# Reshaping a minibinder's sheet against a DUF3224 protein

The target, a DUF3224 domain-containing protein from Actinomycetes: MTTHALSALVISNWQESAVESPKGGAALAQATADAVFTGALDGGGRSTLLLVYPPEGVASFAGTQTFAGTLNGRSGTFVLQLTGTFENNTASVTWSVMPDSATGDLRGLRGRGGYKSSADAPAAEAILDYELS

The starting 66-residue minibinder: SYEEDLKKAFELGKEFVEENKDKYNDSIIRTAKVGDLSVMLKIFKGKFYLTVVTKDGEIHTYNLSQ

Predicted starting complex, target first:
């Protein structure tokens, strides 16, 4: 049985640095940021990302989002694996729970979802469609 | 009721604005529970915002600066 979890998400404290990349190709970077969730997810975590900036085209990234707090009242931690793109001042992210990453009352958590985050909006809607076994 | 919870959430928003009116820092975030509402208060691009998440999963954001 899949449960649809909706939360407000704020990303803050973005820190980004260039990494070595091929000459004439896409620029590469790594970044970290903090996340605060409220709603079905109540808690916080940290994003760790690798980003690709092609000379022309859409920037993309991949990485992890950790979480610690509660999911619909169940306490624990887990890790989301994510991919995303950044275009037109908007990040679009898809994510899934990394297998076997959940702890506490969240052990056995599986799920996927994502969010869109516009630089013009103070918060994003984060989605996790999940099952507990 | 929802209306009572939302009114209380706006009261928290007013307090948040008063406490932080001299701050120009977009890293200030506060969360709270107000009845069945999950509430987030923040500064974003120099303005104060209240976000509420209802029990049904609706998300509403209000600009508290004007």
């Amino acid at each position: 049985m899949t449960t649809h979890a909706l939360s407000a998400l704020v990303i803050s404290n973005w820190q980004e640095s260039a990494v070595e990349s091929p000459k004439g190709g896409a620029a590469l970077a790594q970044a970290t940021a903090d996340a605060v969730f409220t709603g079905a997810l109540d808690g916080g975590g940290r994003s760790t990302l690798l980003l690709v900036y092609p000379p022309e085209g859409v920037a993309s990234f991949a990485g992890t989002q950790t979480f610690a707090g509660t999911l619909n009242g169940r306490s624990g931690t887990f890790v989301l694996q994510l991919t995303g793109t950044f275009e037109n001042n908007t990040a679009s992210v898809t994510w899934s729970v990394m297998p076997d990453s959940a702890t506490g009352d969240l052990r056995g958590l599986r799920g996927r979802g994502g969010y869109k985050s516009s630089a013009d909006a103070p918060a994003a809607e984060a989605i996790l469609d999940y099952e507990l076994s | 009721s929802y209306e009572e919870d939302l009114k209380k959430a706006f009261e928290l928003g007013k307090e948040f604005v008063e406490e932080n009116k001299d701050k120009y820092n977009d890293s200030i975030i506060r969360t709270a529970k107000v009845g069945d509402l999950s509430v987030m208060l923040k500064i974003f691009k120099g303005k104060f915002y209240l976000t509420v998440v209802t029990k049904d999963g609706e998300i509403h954001t209000y600009n508290l600066s004007q």

The binder lays four strands across the target's sheet and neighbouring loops. Centrally, binder M40 rests on target A8, V10, V36 and T38, with binder I29, V53 and I59 around the same patch. Binder K42, F44 and Y49 meet the target loop carrying P122, while binder K33 and K45 form salt bridges with target D42 and D120, respectively.

All structures and binding changes here are computed predictions rather than measurements. Each trial starts from the baseline, the best design so far.

## Trial 1: G57D

Binder G57, on strand 4, only grazes target L6. With G57D, engagement is predicted to be greatly enhanced, and this becomes the baseline. Aspartate now rests against L6. Replacing a flexible glycine may also steady the strand, since the added contact seems small for such a gain.

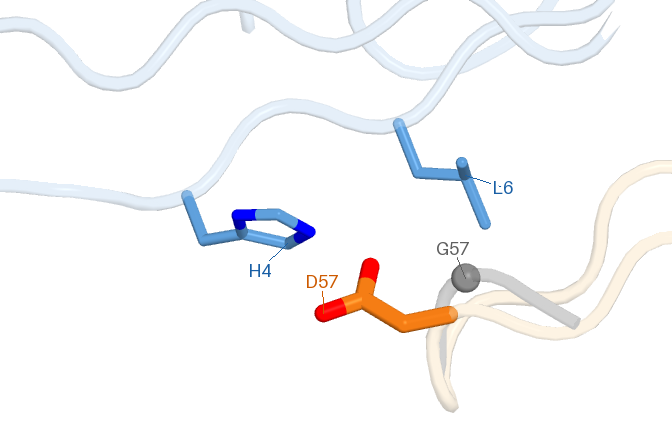
G57D beside target H4 and L6, with the old side chain gray, the new one orange and target residues blue. The close-ups each come from a single predicted structure, whose polar contacts are dashed; the description keeps to bonds found in a majority of the models.

## Trial 2: V39D, M40T and F44W

On binder strand 2, V39 brushes target T38, M40 covers the central patch, and F44 lies along target D120, A121 and P122. Owing to these substitutions, the modelled complex weakens sharply, and the baseline stays. No reliable pose emerges. Threonine may be too short to cover the patch, and aspartate suits strands poorly, but their effects cannot be separated from tryptophan's.

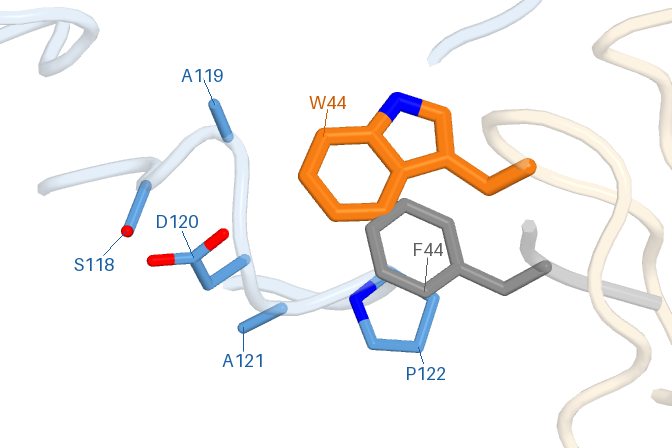
F44W beside target residues S118 to P122.

## Trial 3: K33M, K42E and V53Y

Binder K33 pairs with target D42, and binder V53 touches target A8, T38 and G39. Binder K42 lies against target V10 and P122, hydrogen-bonding to the proline's backbone. For predicted binding, the set is very harmful and is dropped. The binder's placement becomes uncertain. Plausibly, glutamate is unwelcome near a backbone carbonyl, tyrosine crowds the sheet, or both.

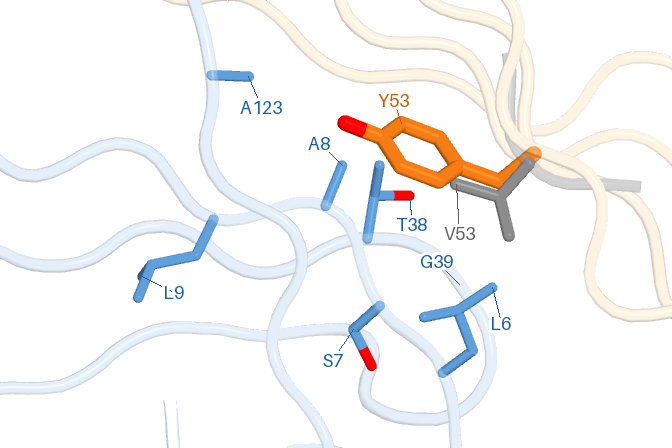
V53Y overlaid on the earlier pose, near target A8, T38 and G39.

## Trial 4: S38Q, K42F and Y49W

Binder S38 touches target T38, while binder K42 and Y49 share target P122. If the binder takes on these substitutions, engagement is expected to improve, and all three carry forward.

Binder Q38 hydrogen-bonds to the backbone of target G39. Binder F42 covers target V10 and P122, and binder W49 and T61 also meet that proline. Aromatic rings stack well on proline, which may help offset the loss of binder K33's salt bridge, though no substitution can take sole credit.

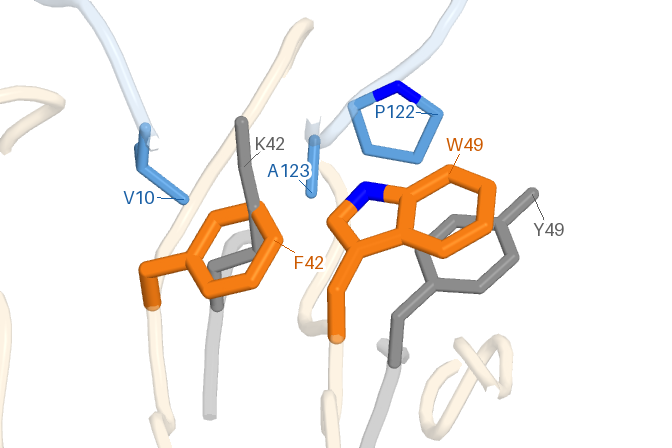
K42F and Y49W with target V10, P122 and A123.

## Trial 5: F42L, F44Y and W49Y

All three original binder rings touch target P122. With their replacement, the predicted complex weakens greatly, so the baseline holds. The new residues still reach P122, and binder Y44 hydrogen-bonds to the backbone of target A119. Binder K45 also bonds there, giving up its salt bridge with target D120. That exchange, or thinner cover over the proline, may be responsible.

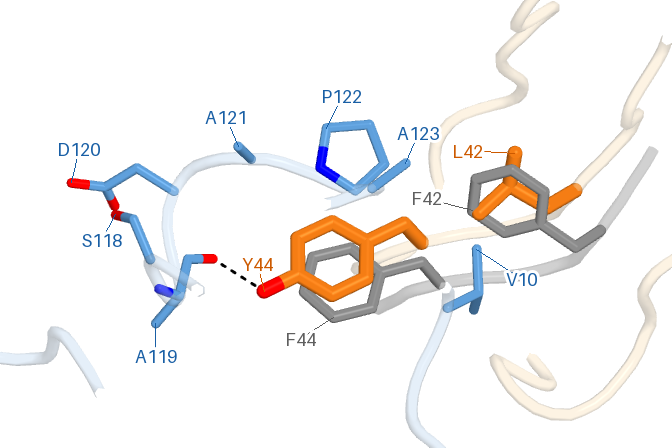
F44Y and F42L with target V10 and the loop around P122.

## Trial 6: V39P, V53F and D57Y

Binder V39 grazes target T38, binder V53 sits on target T38 and G39, and binder D57 meets target L6. The combination is highly damaging to computed binding and is set aside. Binder F53 extends to target S7 and A8, and binder Y57 hydrogen-bonds to the target backbone at L6 and A40. These added contacts do not explain the loss. Proline, which lacks a backbone NH, may disrupt strand 2.

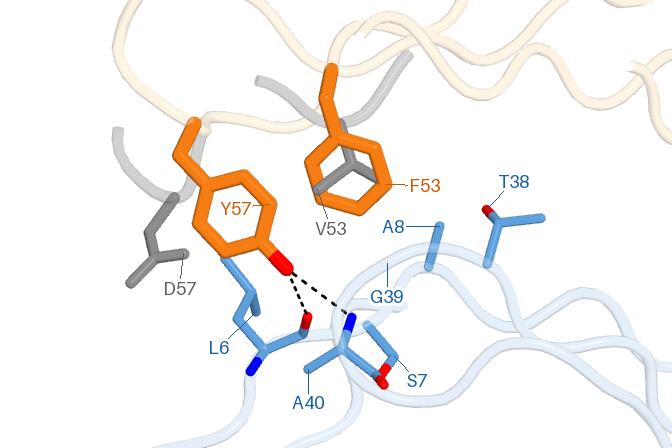
V53F and D57Y near target L6, A8, T38 and A40.

## Trial 7: Q38V, W49L and T51Y

Binder Q38 bonds to target G39, binder W49 covers target P122, and binder T51 skims target A8 and A123. With these substitutions, engagement is expected to be severely impaired, and none is kept. There is no trustworthy pose to inspect. Valine cannot make glutamine's side-chain hydrogen bond, and tyrosine may be too large for position 51.

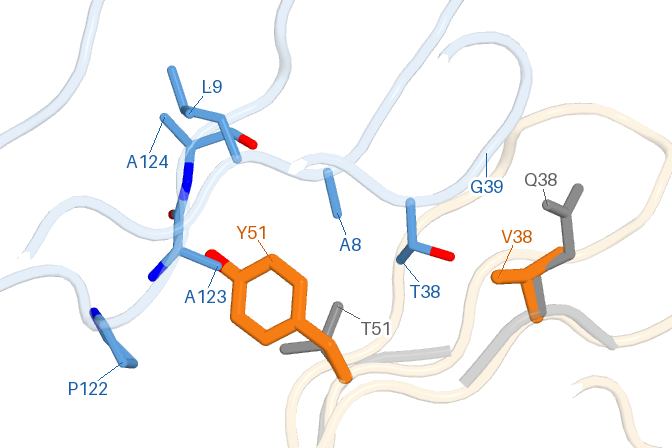
Q38V and T51Y overlaid on the earlier pose, near target A8, G39 and A123.

## Trial 8: Q38H, M40Y and K45Y

Binder Q38, M40 and K45 engage the target's G39, central patch and D120, respectively. Owing to the substitutions, the modelled complex weakens drastically, leaving the baseline in place. The pose is again unresolved. A rigid ring may fit the patch less well than flexible methionine, and tyrosine at 45 cannot form a salt bridge.

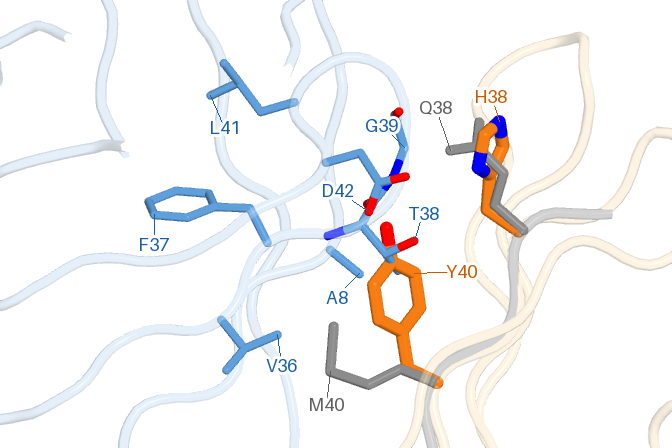
M40Y and Q38H overlaid on the earlier pose, near target A8, V36, T38 and G39.

## Trial 9: T31M, Q38K and F42L

Binder T31 brushes target V36, binder Q38 bonds to target G39, and binder F42 spans target V10 and P122. Predicted binding suffers badly, and the set is discarded. Binder K38 gains a salt bridge with target D42, and binder L42 keeps phenylalanine's partners. Binder M31 settles on target V36 while M40 loses it, so the methionines may compete for space.

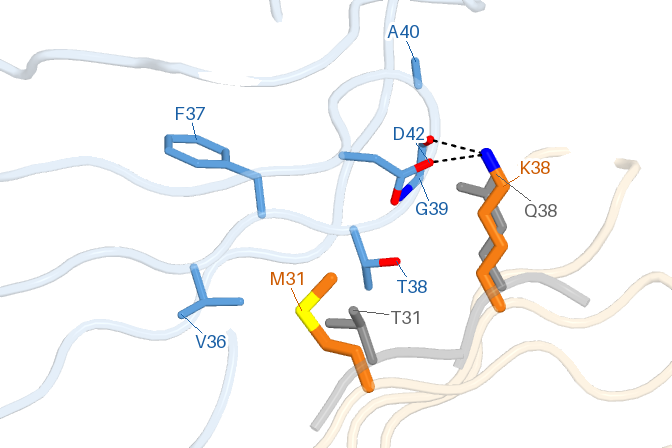
Q38K and T31M with target V36, G39 and D42.

## Trial 10: W49Y

Binder W49, on strand 3, leans on target P122. With tyrosine here, engagement is predicted to be impaired, so tryptophan stays. Y49 still meets the proline, but binder M40 loses target A8. The phenol may suit this spot less well and subtly shift the sheet.

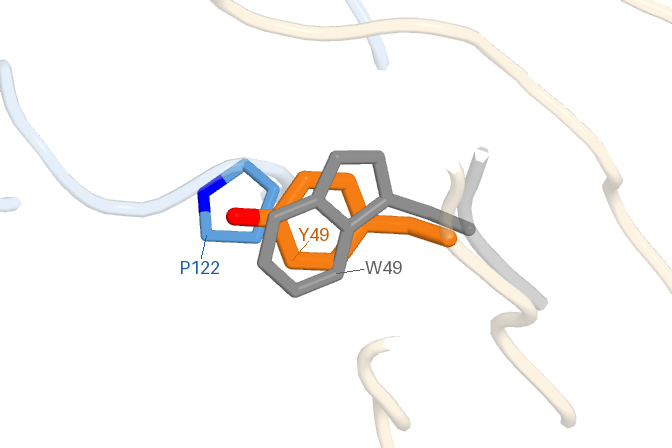
W49Y beside target P122.

## Trial 11: E58R

Binder E58, on strand 4, has no consistent target contact. After this charge reversal, the modelled complex holds about as before, and the baseline is unchanged. Arginine merely grazes target L6, suggesting that charge here matters little.

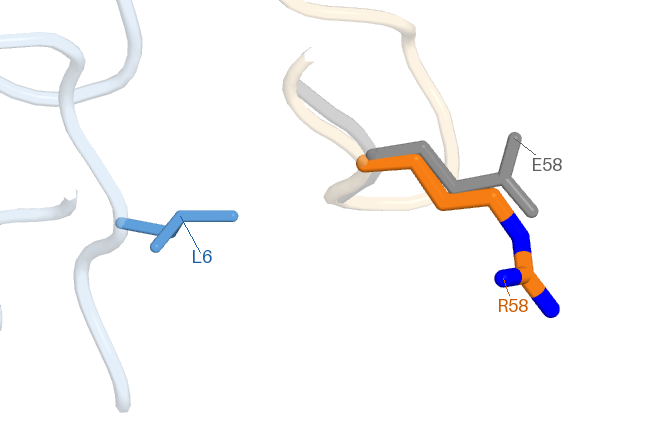
E58R beside target L6.

## Trial 12: F42G

Binder F42 lies across target V10 and P122. Removing its side chain is very harmful to predicted binding, so phenylalanine remains. Glycine makes no lasting contact. It probably leaves a gap over both residues and may also loosen strand 2.

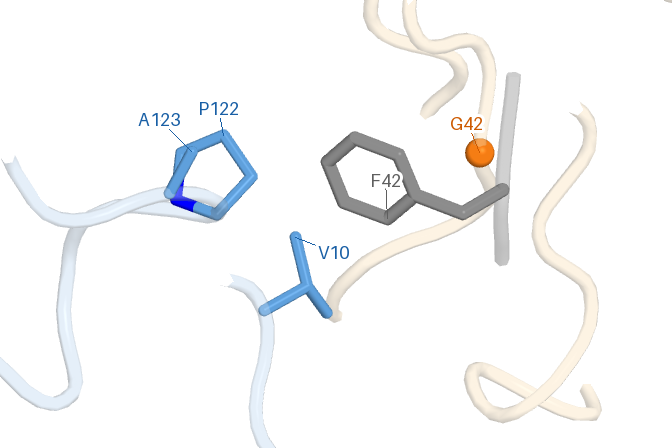
F42G with target V10, P122 and A123.

## Trial 13: D26E, V53A and E58D

Binder loop residue D26 skims target S12, binder V53 rests on target T38 and G39, and binder E58 has no regular partner. If the binder takes on this set, engagement is expected to decline, so it is not retained. Neither new acid holds a target contact, and binder I59 loses target E125. Alanine scarcely reaches valine's partners, making lost packing a plausible cause.

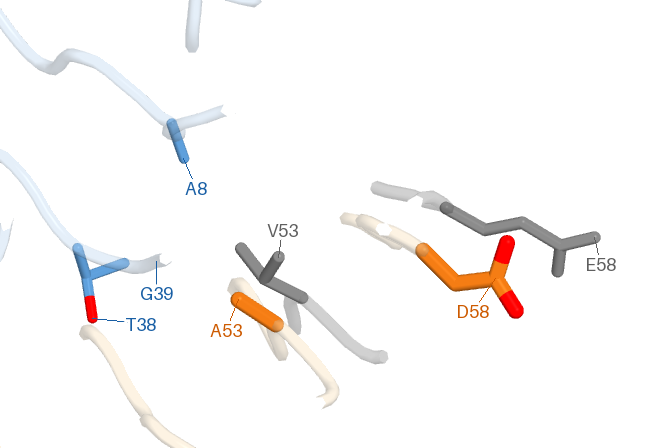
V53A and E58D with target A8, T38 and G39.

## Trial 14: F42G, D57Q and E58V

Binder F42 covers target V10 and P122, binder D57 touches target L6, and binder E58 is unengaged. With these substitutions, the computed complex weakens greatly, and the baseline stands. Binder Q57 hydrogen-bonds to the target backbone at H4 and L6, while binder G42 and V58 find no stable partners. Given trial 12, the glycine could account for the loss.

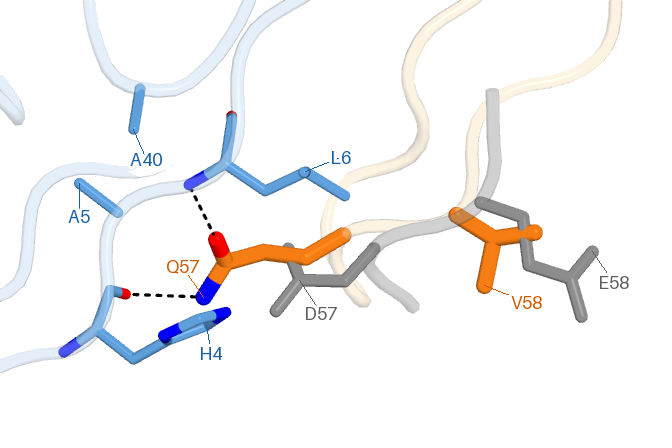
D57Q and E58V near target H4, L6 and A40.

## Trial 15: Q38H, F42N and F44R

Binder Q38 bonds to target G39, while binder F42 and F44 flank target P122. For predicted binding, the combination is beneficial, and it becomes the baseline.

Binder H38 keeps the G39 bond and adds contact with target T38. Binder N42 hydrogen-bonds to the backbone of target P122. Binder R44 lies against that proline and bonds to the target backbone at I11 and A121. Position 42 therefore need not be aromatic in this setting: polar side chains that satisfy exposed backbone groups can apparently replace ring packing. The gain belongs to the three substitutions together.

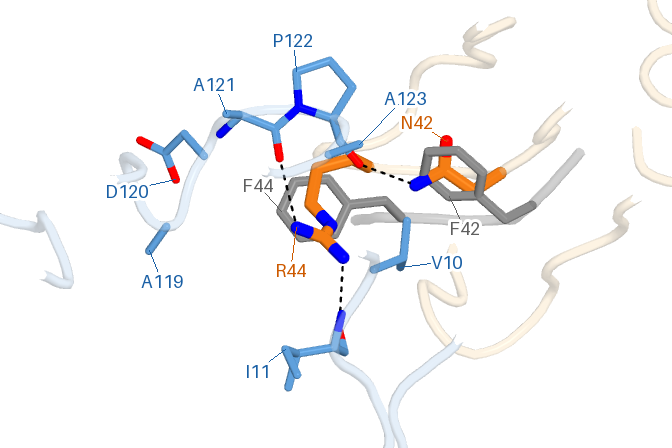
F44R and F42N with target V10, I11, A121 and P122.

## Trial 16: W49F

Binder W49 still rests on target P122. With phenylalanine, engagement is predicted to be preserved, and the baseline keeps tryptophan. F49 maintains the proline contact, although binder R44 loses its own. The cost of tyrosine in trial 10 may thus reflect its hydroxyl more than its size, though the neighbouring residues have since changed.

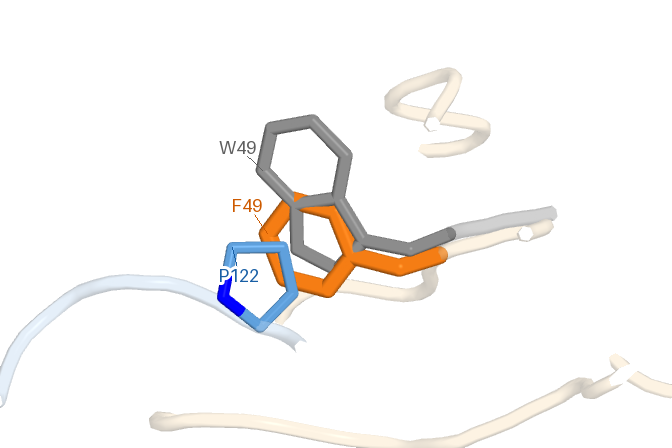
W49F beside target P122.

## Trial 17: R44Q, K45L and I59V

Binder R44 bonds to target I11 and A121, binder K45 pairs with target D120, and binder I59 touches target L6, A8 and E125. Owing to these substitutions, the modelled complex weakens, and they are dropped. Glutamine loses the I11 bond, leucine the salt bridge, and valine the A8 contact. Any of these could contribute.

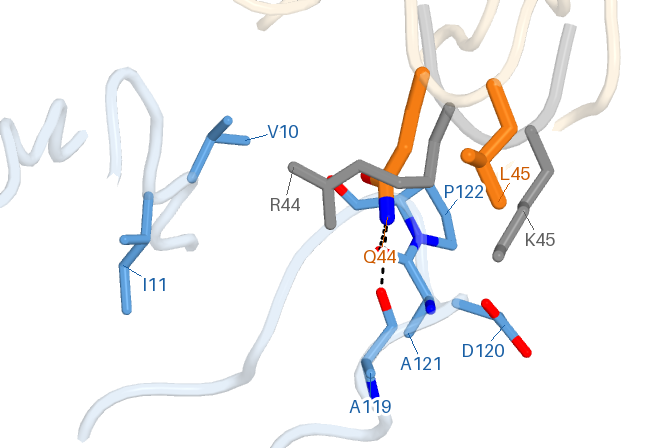
R44Q and K45L with target I11, D120, A121 and P122.

## Trial 18: T31N, K45Q and I59V

Binder T31 lightly touches target V36 and T38, while binder K45 pairs with target D120 and binder I59 spans target L6, A8 and E125. The set is harmful to predicted binding, so the baseline remains. Binder N31 hydrogen-bonds to target D42 and the F37 backbone, and binder Q45 trades the salt bridge for a hydrogen bond. Neither V59 nor M40 of the binder reaches target A8. The new bonds apparently cannot repay the lost charge and packing.

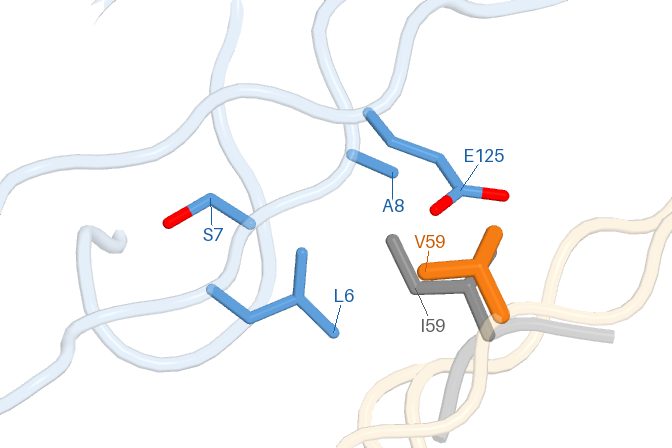
I59V with target L6, S7, A8 and E125.

## What this target wants from a binder

The best design comes from trial 15. It carries S38H, K42N, F44R, Y49W and G57D, has a confidently modelled interface, and is predicted to bind far better than the start.

Its sequence: SYEEDLKKAFELGKEFVEENKDKYNDSIIRTAKVGDLHVMLNIRKGKFWLTVVTKDDEIHTYNLSQ

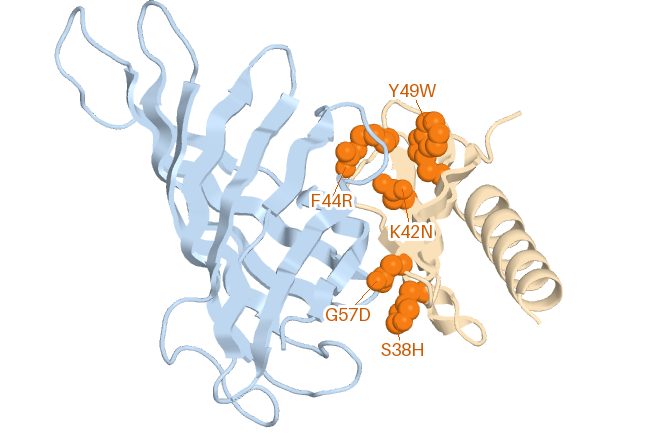
The whole final complex, with the target pale blue, the binder pale orange and side chains that differ from the start as orange spheres.

Over the target's sheet, the predictions favor medium-sized nonpolar side chains: binder M40 at the centre, with I29, V53 and I59 around it. At the edges, they favor aspartate over glycine at binder position 57, beside target L6, and a hydrogen-bond donor at binder position 38 that reaches target G39.

Around target P122, they favor tryptophan or phenylalanine at binder position 49. Binder positions 42 and 44 can offer phenylalanine rings, but the backbone-bonding pair N42 and R44, together with H38, fares better. A positive charge at binder position 45 complements target D120.

The clearest things to avoid in the binder are glycine at 42 or 57 and tyrosine at 49, each isolated by a single substitution. Combined substitutions argue more tentatively against proline or aspartate at 39, resizing M40 or V53, shortening I59 and neutralizing K45. Extra contacts elsewhere do not rescue predicted binding in the variants that make those changes.